Designing a nanobody against TusB

A surface that mixes greasy side chains with acidic and basic ones poses a chemical problem: a binder must cover the nonpolar parts while leaving the charges either paired or in water. The target here is TusB, a subunit of a bacterial sulfurtransferase complex, and the binder is a 125-residue nanobody. All structures and binding outcomes come from computation, not measurement.

Target: MKVLHIIKKTNDTYAWEAALRQREKKDGQVLVLLLHDAVLASGPVDADGVFACRDDVAARGVKTKAQLVGYEEIVKMLLEADSVVCW

Starting nanobody: QVQLVESGGGSVQAGGSLRLSCAASGTTDDIAQIGWFRQAPGKEREGVAALLVLFDSTYYADSVKGRFTVSLDNAKNTVYLQMNSLKPEDTALYYCAATTNYRRDRLDDANYDYWGQGTQVTVSA

Folding the sequences together gives this model.
Amino acid sequence: MKVLHIIKKTNDTYAWEAALRQREKKDGQVLVLLLHDAVLASGPVDADGVFACRDDVAARGVKTKAQLVGYEEIVKMLLEADSVVCW
Amino acid sequence: QVQLVESGGGSVQAGGSLRLSCAASGTTDDIAQIGWFRQAPGKEREGVAALLVLFDSTYYADSVKGRFTVSLDNAKNTVYLQMNSLKPEDTALYYCAATTNYRRDRLDDANYDYWGQGTQVTVSA
Repeated sequence: MKVLHIIKKTNDTYAWEAALRQREKKDGQVLVLLLHDAVLASGPVDADGVFACRDDVAARGVKTKAQLVGYEEIVKMLLEADSVVCW
Repeated sequence: QVQLVESGGGSVQAGGSLRLSCAASGTTDDIAQIGWFRQAPGKEREGVAALLVLFDSTYYADSVKGRFTVSLDNAKNTVYLQMNSLKPEDTALYYCAATTNYRRDRLDDANYDYWGQGTQVTVSA
């Protein structure tokens, strides 16, 4: 099962904890996509399966350790997911 | 479960080229990353190249960058490693490997769950 977690708020510790806990269970593929203000996050942005929207990072002028994805990659993530969890 | 079978290995002289194939079968829709690894006699196994299936994006070890190219043929469930400008230092047993989850360390063999038997590449001076 392929699950995509979308996190949109900065410092959303509940969303982060839920997504990372699901990844630890290793029951399928779990990805995290950081959008909007979540790209400002101080969480474990360099963990496996964590990506940040390139345009949202650029628009906010921030430096991040997260892997960047553009629009094409985000569309692929959405199309391949069996479940999308928006936080 | 995933099975991987490598082929295309052999002997060539330095400066030559070889193309390795990795045929995947079983639950191939679950594959997230495919990697090529190599082990020379007396050395630890090292990552050579990787492909992220979802993005069709590639990553290479510095020692092979510009000389090796990994590609995917989805219709045949086959991953290729094109090796150009081969050097004696490239002599090794080459493995194809796969994992069902996206891992940040693309060339770390500990992140790969399924392995082929290996195919020998020998490059003579």

Numbering is sequential along each chain and follows no antibody scheme. Every replacement is in the nanobody, whose binding loops are CDR1, CDR2 and CDR3. Each variant is built from, and compared with, the best design so far, called the incumbent.

1. Problem: What do F55N in CDR2 and R103S in CDR3 do together? Solution: The variant ranks far worse, and the starting design stays. Phe55 lies against TusB's Phe51, Glu73 and Met77, while Arg103 forms a salt bridge with target Asp48. Small polar residues would give up both the nonpolar cover and the charge pair. The variant has no reliable placement on TusB, so these losses are inferred.

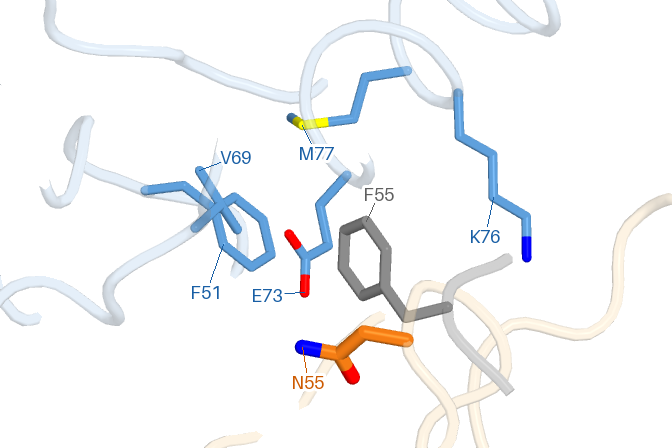
F55N near target Phe51, Glu73 and Met77, with the old side chain gray, the new one orange and target residues blue. Only one of the repeated predictions is pictured each time, with dashes for its possible hydrogen bonds; the text follows the consensus of the predictions, so the two can differ.

2. Problem: How does the design respond to N101L and R106Y, both in CDR3? Solution: Its rank is essentially unchanged, and neither replacement is kept. Asn101 only grazes target Arg23, Gly28, Gln29 and Val30, and leucine grazes Gly28 alone. Tyr106 preserves the arginine's hydrogen bond to target Gln67, which suggests that this contact needs no positive charge. Contacts added elsewhere, including Phe55 with target Val69, bring no net gain.

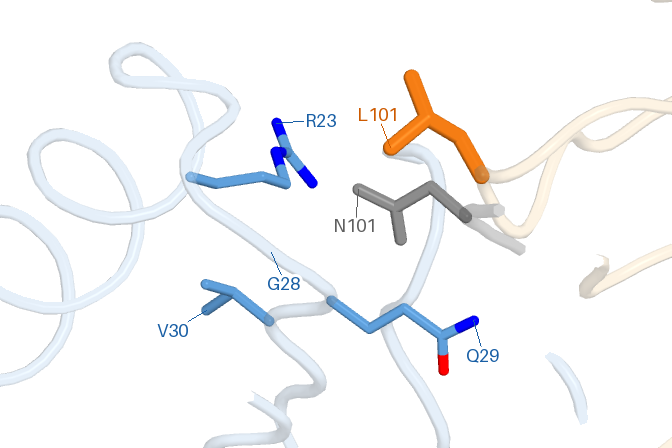
N101L beside target Arg23, Gly28, Gln29 and Val30.

3. Problem: What follows from L54Y in CDR2 with N101D in CDR3? Solution: Binding is predicted to weaken greatly, with no trustworthy bound structure. Leu54 nestles against Lys76, Met77 and Glu80 on a TusB helix, where methionine and the carbon stems of the charged residues offer nonpolar surface. Tyrosine may be too bulky there, though the new charge at 101 could also be responsible. Both replacements are dropped.

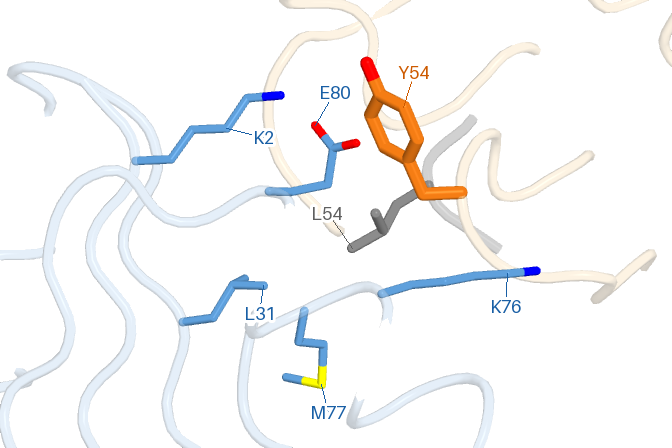
L54Y near target Lys76, Met77 and Glu80.

4. Problem: Suppose N101D is paired with R104L, also in CDR3? Solution: This variant ranks far below the incumbent. Arg104 rests along target Asp46 and Gln67, hydrogen-bonds to the backbone of Lys65, and uses its own backbone to bond to Asp48. Leucine has no polar tip for reaching Lys65. That is a plausible cost, but the docking is uncertain and Asp101 is again present.

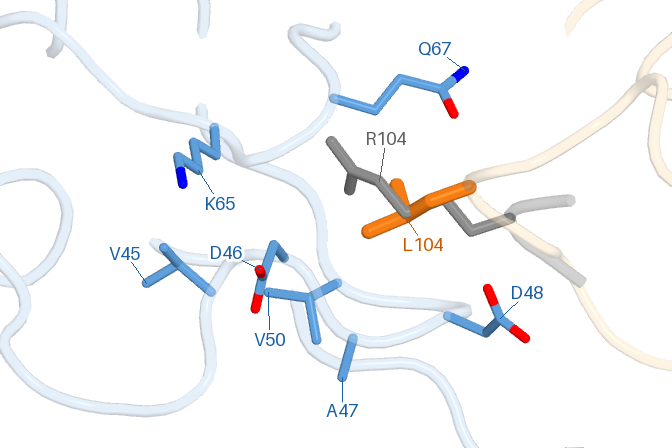
R104L among target Asp46, Asp48, Lys65 and Gln67.

5. Problem: What happens with one replacement in each loop, D30S, L54M and Y102S? Solution: The variant is predicted to bind far more weakly, and no dependable complex emerges. In the incumbent, the backbone of Asp30 bonds to target Gln29, and Tyr102 leans on target Leu31. Serine at 102 removes a whole ring, while methionine trades the branched shape of Leu54 for a flexible chain. The three effects cannot be separated.

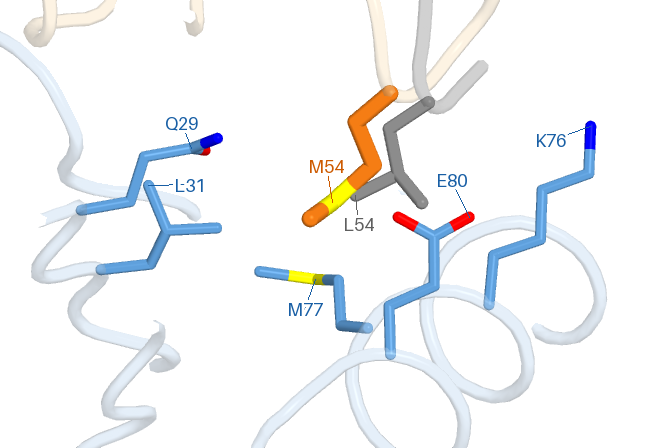
L54M near target Lys76, Met77 and Glu80.

6. Problem: How do D29W in CDR1, F55L in CDR2 and R106L in CDR3 fare? Solution: They rank far worse, leaving the binder's position unresolved. Tryptophan adds bulk where Asp29 just brushes target Lys2, and Leu106 cannot make the side-chain hydrogen bond to target Gln67. Leu55 remains greasy but lacks the flat ring that meets target Phe51. Any of these could contribute.

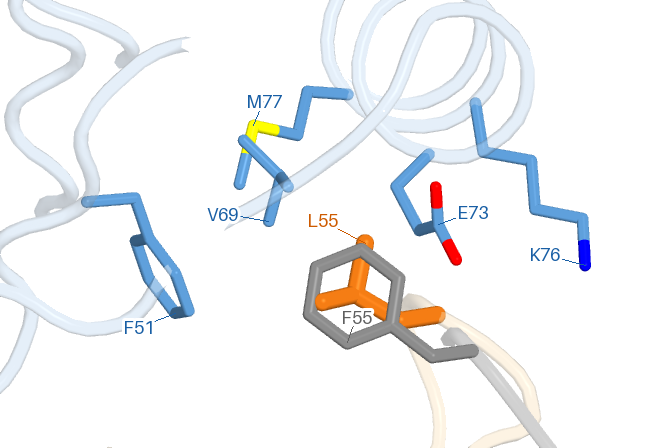
F55L near target Phe51, Glu73 and Met77.

7. Problem: What about F55H in CDR2 with N101T in CDR3? Solution: Predicted binding weakens sharply. Histidine keeps a ring at 55, but a smaller, more polar one, which probably suits target Phe51 and Met77 less well. Threonine adds branching close to the backbone at the lightly engaged position 101. With no convincing bound arrangement, neither effect can be confirmed.

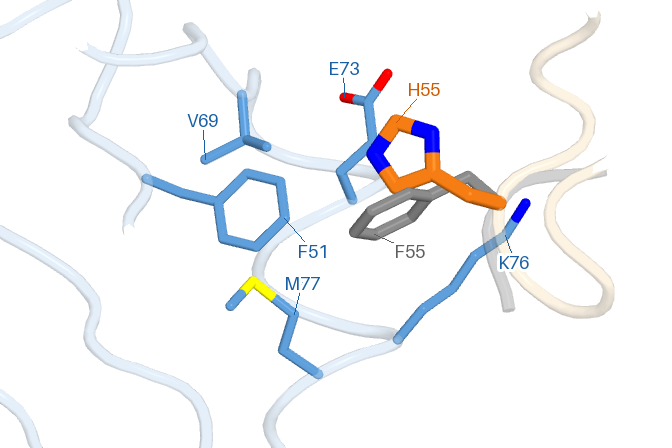
F55H, laid onto the earlier design's pose, near target Phe51, Glu73 and Met77.

8. Problem: Where does the CDR3 pair N101I and R104T rank? Solution: It ranks worse, so the starting design remains the incumbent. Threonine can form hydrogen bonds, but it is probably too short to replace arginine's reach along target Asp46 and Gln67 to the Lys65 backbone. The modelled complex is unreliable, and isoleucine at 101 may share the cost.

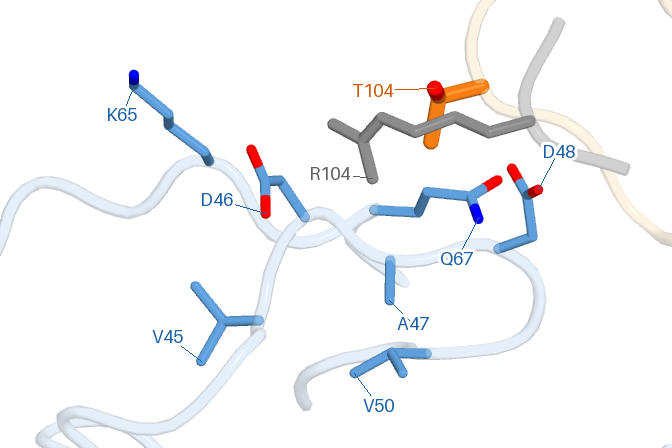
R104T among target Asp46, Asp48, Lys65 and Gln67.

9. Problem: What comes of D29S in CDR1 and R103F in CDR3? Solution: The variant is predicted to bind more tightly and becomes the incumbent, with both replacements carried forward. Where Asp29 hardly reached target Lys2, Ser29 bonds to it through its own backbone. Phe103 gives up the salt bridge and lies against target Asp48 instead. It also removes a positive charge from near target Lys26, which may relieve repulsion. Arg104 gains a bond to the target's Asp46 backbone. Neither replacement can claim the credit alone.

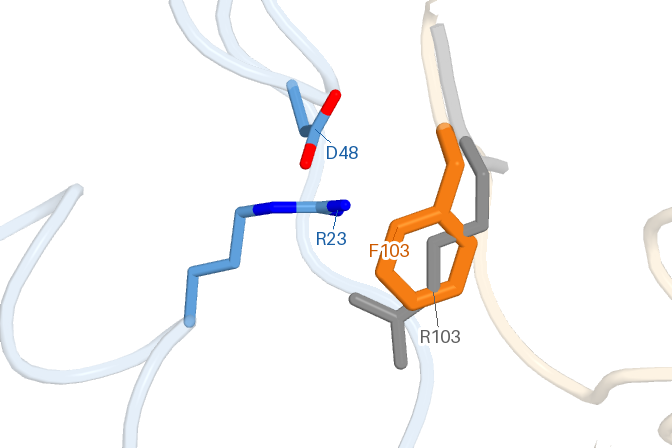
R103F beside target Arg23 and Asp48.

10. Problem: How does the incumbent take S29D in CDR1 with F103E and R106Y in CDR3? Solution: The variant ranks worse and is set aside. Asp29 keeps the backbone bond to target Lys2, and Tyr106 keeps the bond to target Gln67. The clearest change is at 103, where glutamate forms a salt bridge with target Arg23 but also sits near the negative Asp48. That repulsion, along with the missing ring, may outweigh the new pairing.

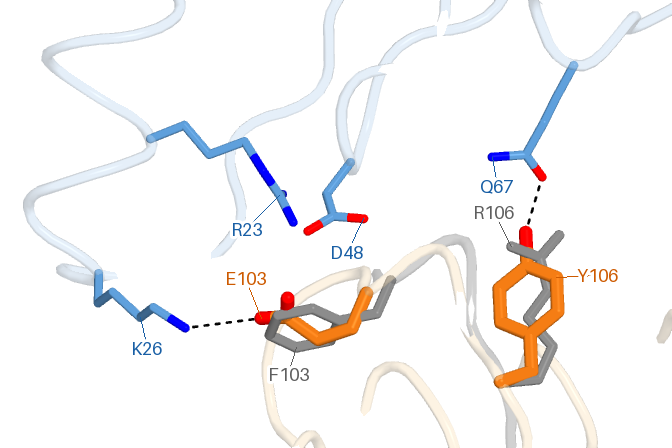
F103E and R106Y with target Arg23, Lys26, Asp48 and Gln67.

11. Problem: What is the effect of F55R in CDR2 and R106G in CDR3? Solution: Much weaker binding is predicted, without a credible docked structure. The incumbent's Phe55 touches target Phe51, Val69, Glu73 and Met77. Arginine might pair with Glu73, but it would bring charge to an otherwise nonpolar patch. Glycine also removes the side chain that bonds to target Gln67 and may loosen the loop.

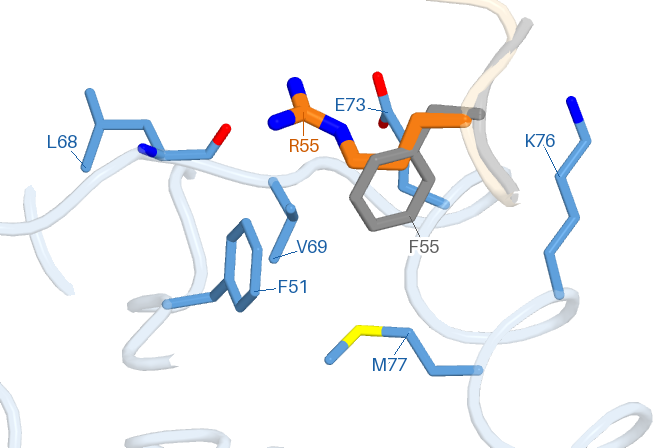
F55R, laid onto the earlier design's pose, near target Phe51, Val69, Glu73 and Met77.

12. Problem: How do L54Q in CDR2 and R104L with R106K in CDR3 compare with the incumbent? Solution: They rank far worse, and the binder finds no well-defined placement. Leu104 cannot supply arginine's bonds to the backbones of target Asp46 and Lys65, and Gln54 puts a polar amide beside target Met77. Lysine at 106 keeps the charge and looks the mildest change, although it is not tested alone.

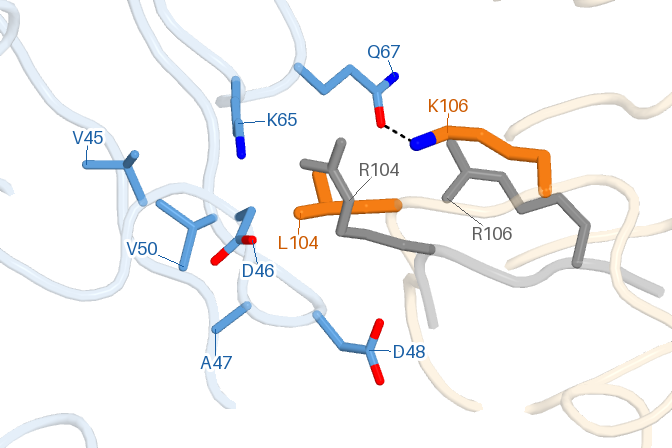
R104L and R106K with target Asp46, Asp48, Lys65 and Gln67.

13. Problem: What if isoleucine enters both CDR2 and CDR3, through F55I and R104I? Solution: The variant is predicted to bind much more weakly. Isoleucine offers neither the broad face that Phe55 presents to target Phe51 and Met77 nor the hydrogen-bond donors of Arg104. The new contacts cannot be trusted, but greasiness alone seems insufficient for this pair of positions.

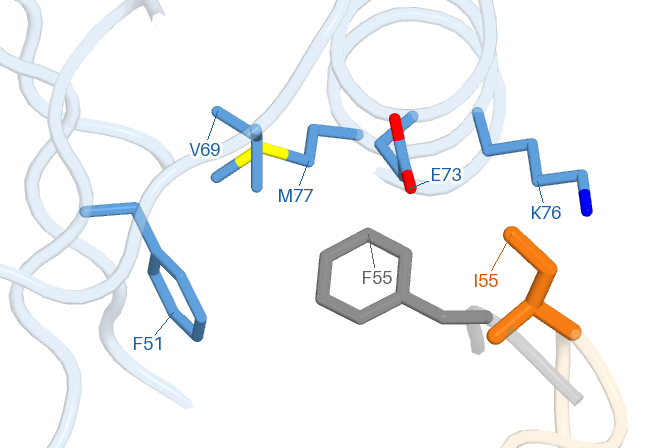
F55I, laid onto the earlier design's pose, near target Phe51, Val69, Glu73 and Met77.

14. Problem: What results from S29E in CDR1 with L54Q in CDR2? Solution: The rank is far worse, and the bound geometry is uncertain. Ser29 bonds to target Lys2 through its backbone, which glutamate could in principle still do. Suspicion therefore leans toward Gln54, whose amide may fit poorly against the nonpolar parts of target Lys76, Met77 and Glu80.

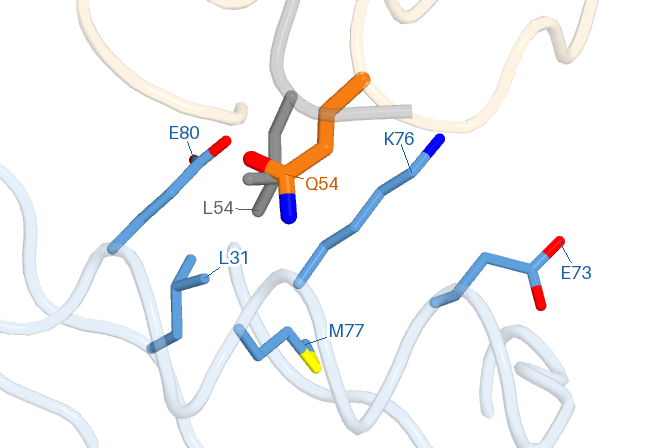
L54Q near target Lys76, Met77 and Glu80.

15. Problem: What do F103R and R106Q do within CDR3? Solution: They are predicted to weaken binding, and the incumbent stays. Arg103 restores the salt bridge to target Asp48 in place of the ring contact. However, Gln106 only skims target Gln67, and Ser29 loses its bond to target Lys2. As in variant 10, gaining a salt bridge does not ensure a better overall prediction.

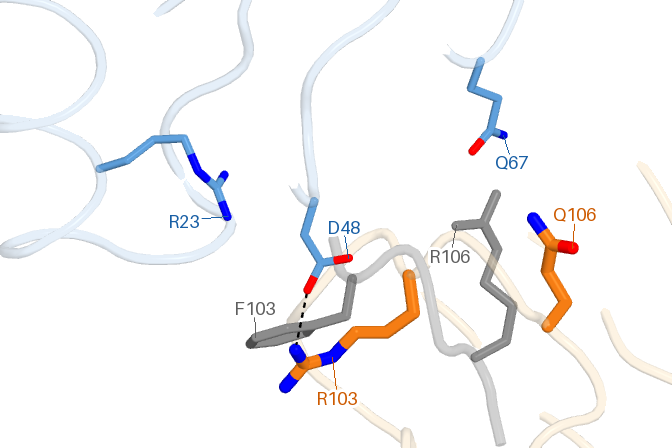
F103R and R106Q with target Arg23, Asp48 and Gln67.

16. Problem: How does a variant with A32G, F55I and N101R, one per loop, perform? Solution: It ranks far worse and cannot be placed with confidence. Ala32 has only slight contact with target Gln29, so glycine loses little directly. Isoleucine again removes the ring at 55. In the incumbent, Asn101 hydrogen-bonds to target Arg23, so an arginine there could set two positive charges side by side.

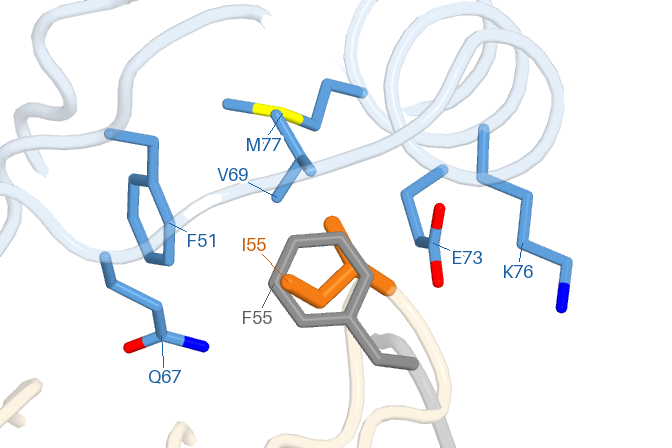
F55I near target Phe51, Val69, Glu73 and Met77.

17. Problem: What happens with L52F in CDR2 and N101Q in CDR3? Solution: The pair is predicted to strengthen binding, and both pass into the new incumbent. Leu52 has no consistent target contact, whereas Phe52 reaches TusB's Phe51. Gln101 keeps the bond to target Arg23 and adds one to the Gly28 backbone, plausibly because it is one carbon longer than asparagine. Either gain could matter, and the variant improves despite Arg104 losing its bond to the target's Asp46 backbone.

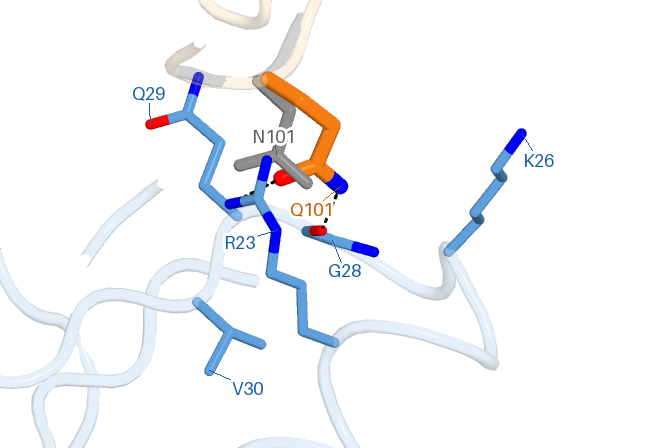
N101Q beside target Arg23, Gly28 and Val30.

18. Problem: Where do Q33N in CDR1 and R106Y with D108N in CDR3 lead? Solution: The variant ranks better and takes over as incumbent, with all three retained. None of the new side chains contacts TusB steadily, and position 106 loses its bond to target Gln67. Elsewhere, Gln101 gains bonds to the backbones of target Arg23 and Val30, and Tyr102 meets target Phe51. Meanwhile Phe52 leaves Phe51, and the backbone bonds from Asp30 to target Gln29 and from Phe55 to target Lys76 disappear. The loops may settle differently, but the contacts do not reveal which replacement helps.

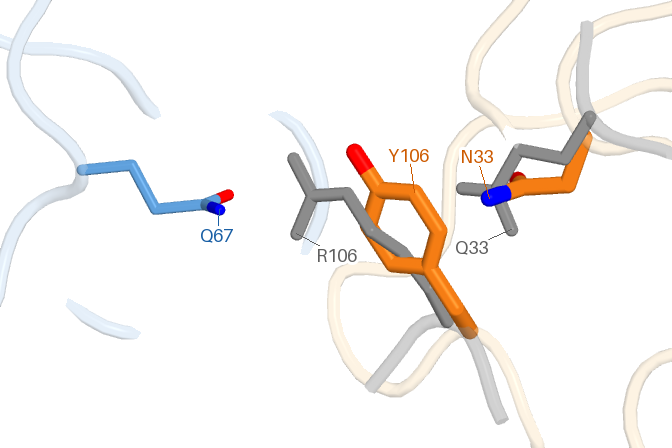
R106Y and Q33N, shown with target Gln67.

19. Problem: What is the outcome of A32H in CDR1 with T100N in CDR3? Solution: Predicted binding is far weaker, and the incumbent stands. His32 presses against target Gln29 and hydrogen-bonds to it, where alanine hardly touched. Asn100, like threonine, only brushes that residue. Yet Ser29 loses its bond to target Lys2, and Gln101 loses those to the target's Arg23 and Val30 backbones. The larger histidine may gain its local contact by displacing its neighbours.

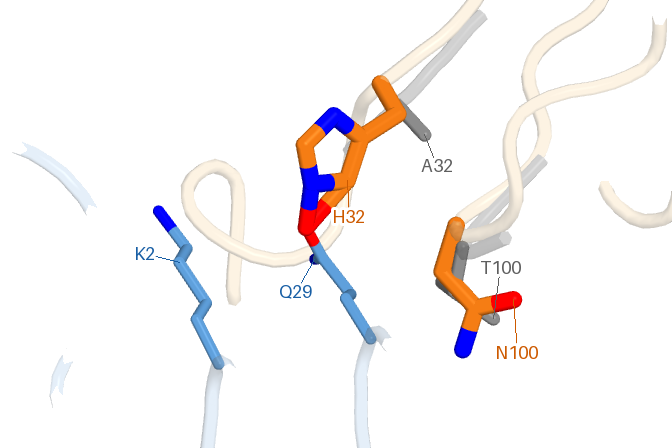
A32H and T100N with target Lys2 and Gln29.

The best design overall is variant 18, which carries D29S, Q33N, L52F, N101Q, R103F, R106Y and D108N. It ranks far better than the start, and its interface is predicted with confidence.

Final nanobody: QVQLVESGGGSVQAGGSLRLSCAASGTTSDIANIGWFRQAPGKEREGVAALFVLFDSTYYADSVKGRFTVSLDNAKNTVYLQMNSLKPEDTALYYCAATTQYFRDYLNDANYDYWGQGTQVTVSA

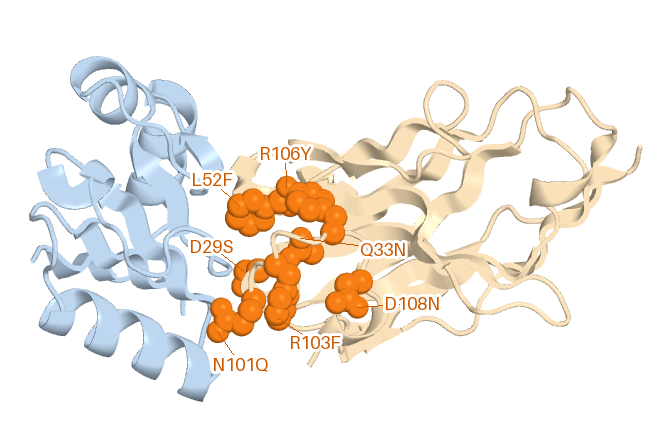
The final complex, with TusB pale blue, the nanobody pale orange and side chains that differ from the start as orange spheres.

What does TusB want from a binder? In CDR2, the predictions favor leucine at 54 against the helix bearing target Lys76, Met77 and Glu80, and phenylalanine at 55 over target Phe51, Val69, Glu73 and Met77. Every variant altering either ranks far worse, although always with other replacements present.

In CDR3, they favor a long, neutral amide at 101 that bonds to the backbones of target Arg23, Gly28 and Val30. Tyrosine at 102 covers target Gly49, Phe51 and Gln67 and hydrogen-bonds to Gln67. Position 103 appears best served by an uncharged ring against target Asp48, and 104 by arginine reaching the Asp46 and Lys65 backbones. In CDR1, Ser29 contributes a backbone bond to target Lys2.

The predictions argue against shortening Arg104, putting charge at 101 or 103, and adding bulk around 32 and 100. They favor judging each new hydrogen bond or salt bridge together with what the rest of the interface loses.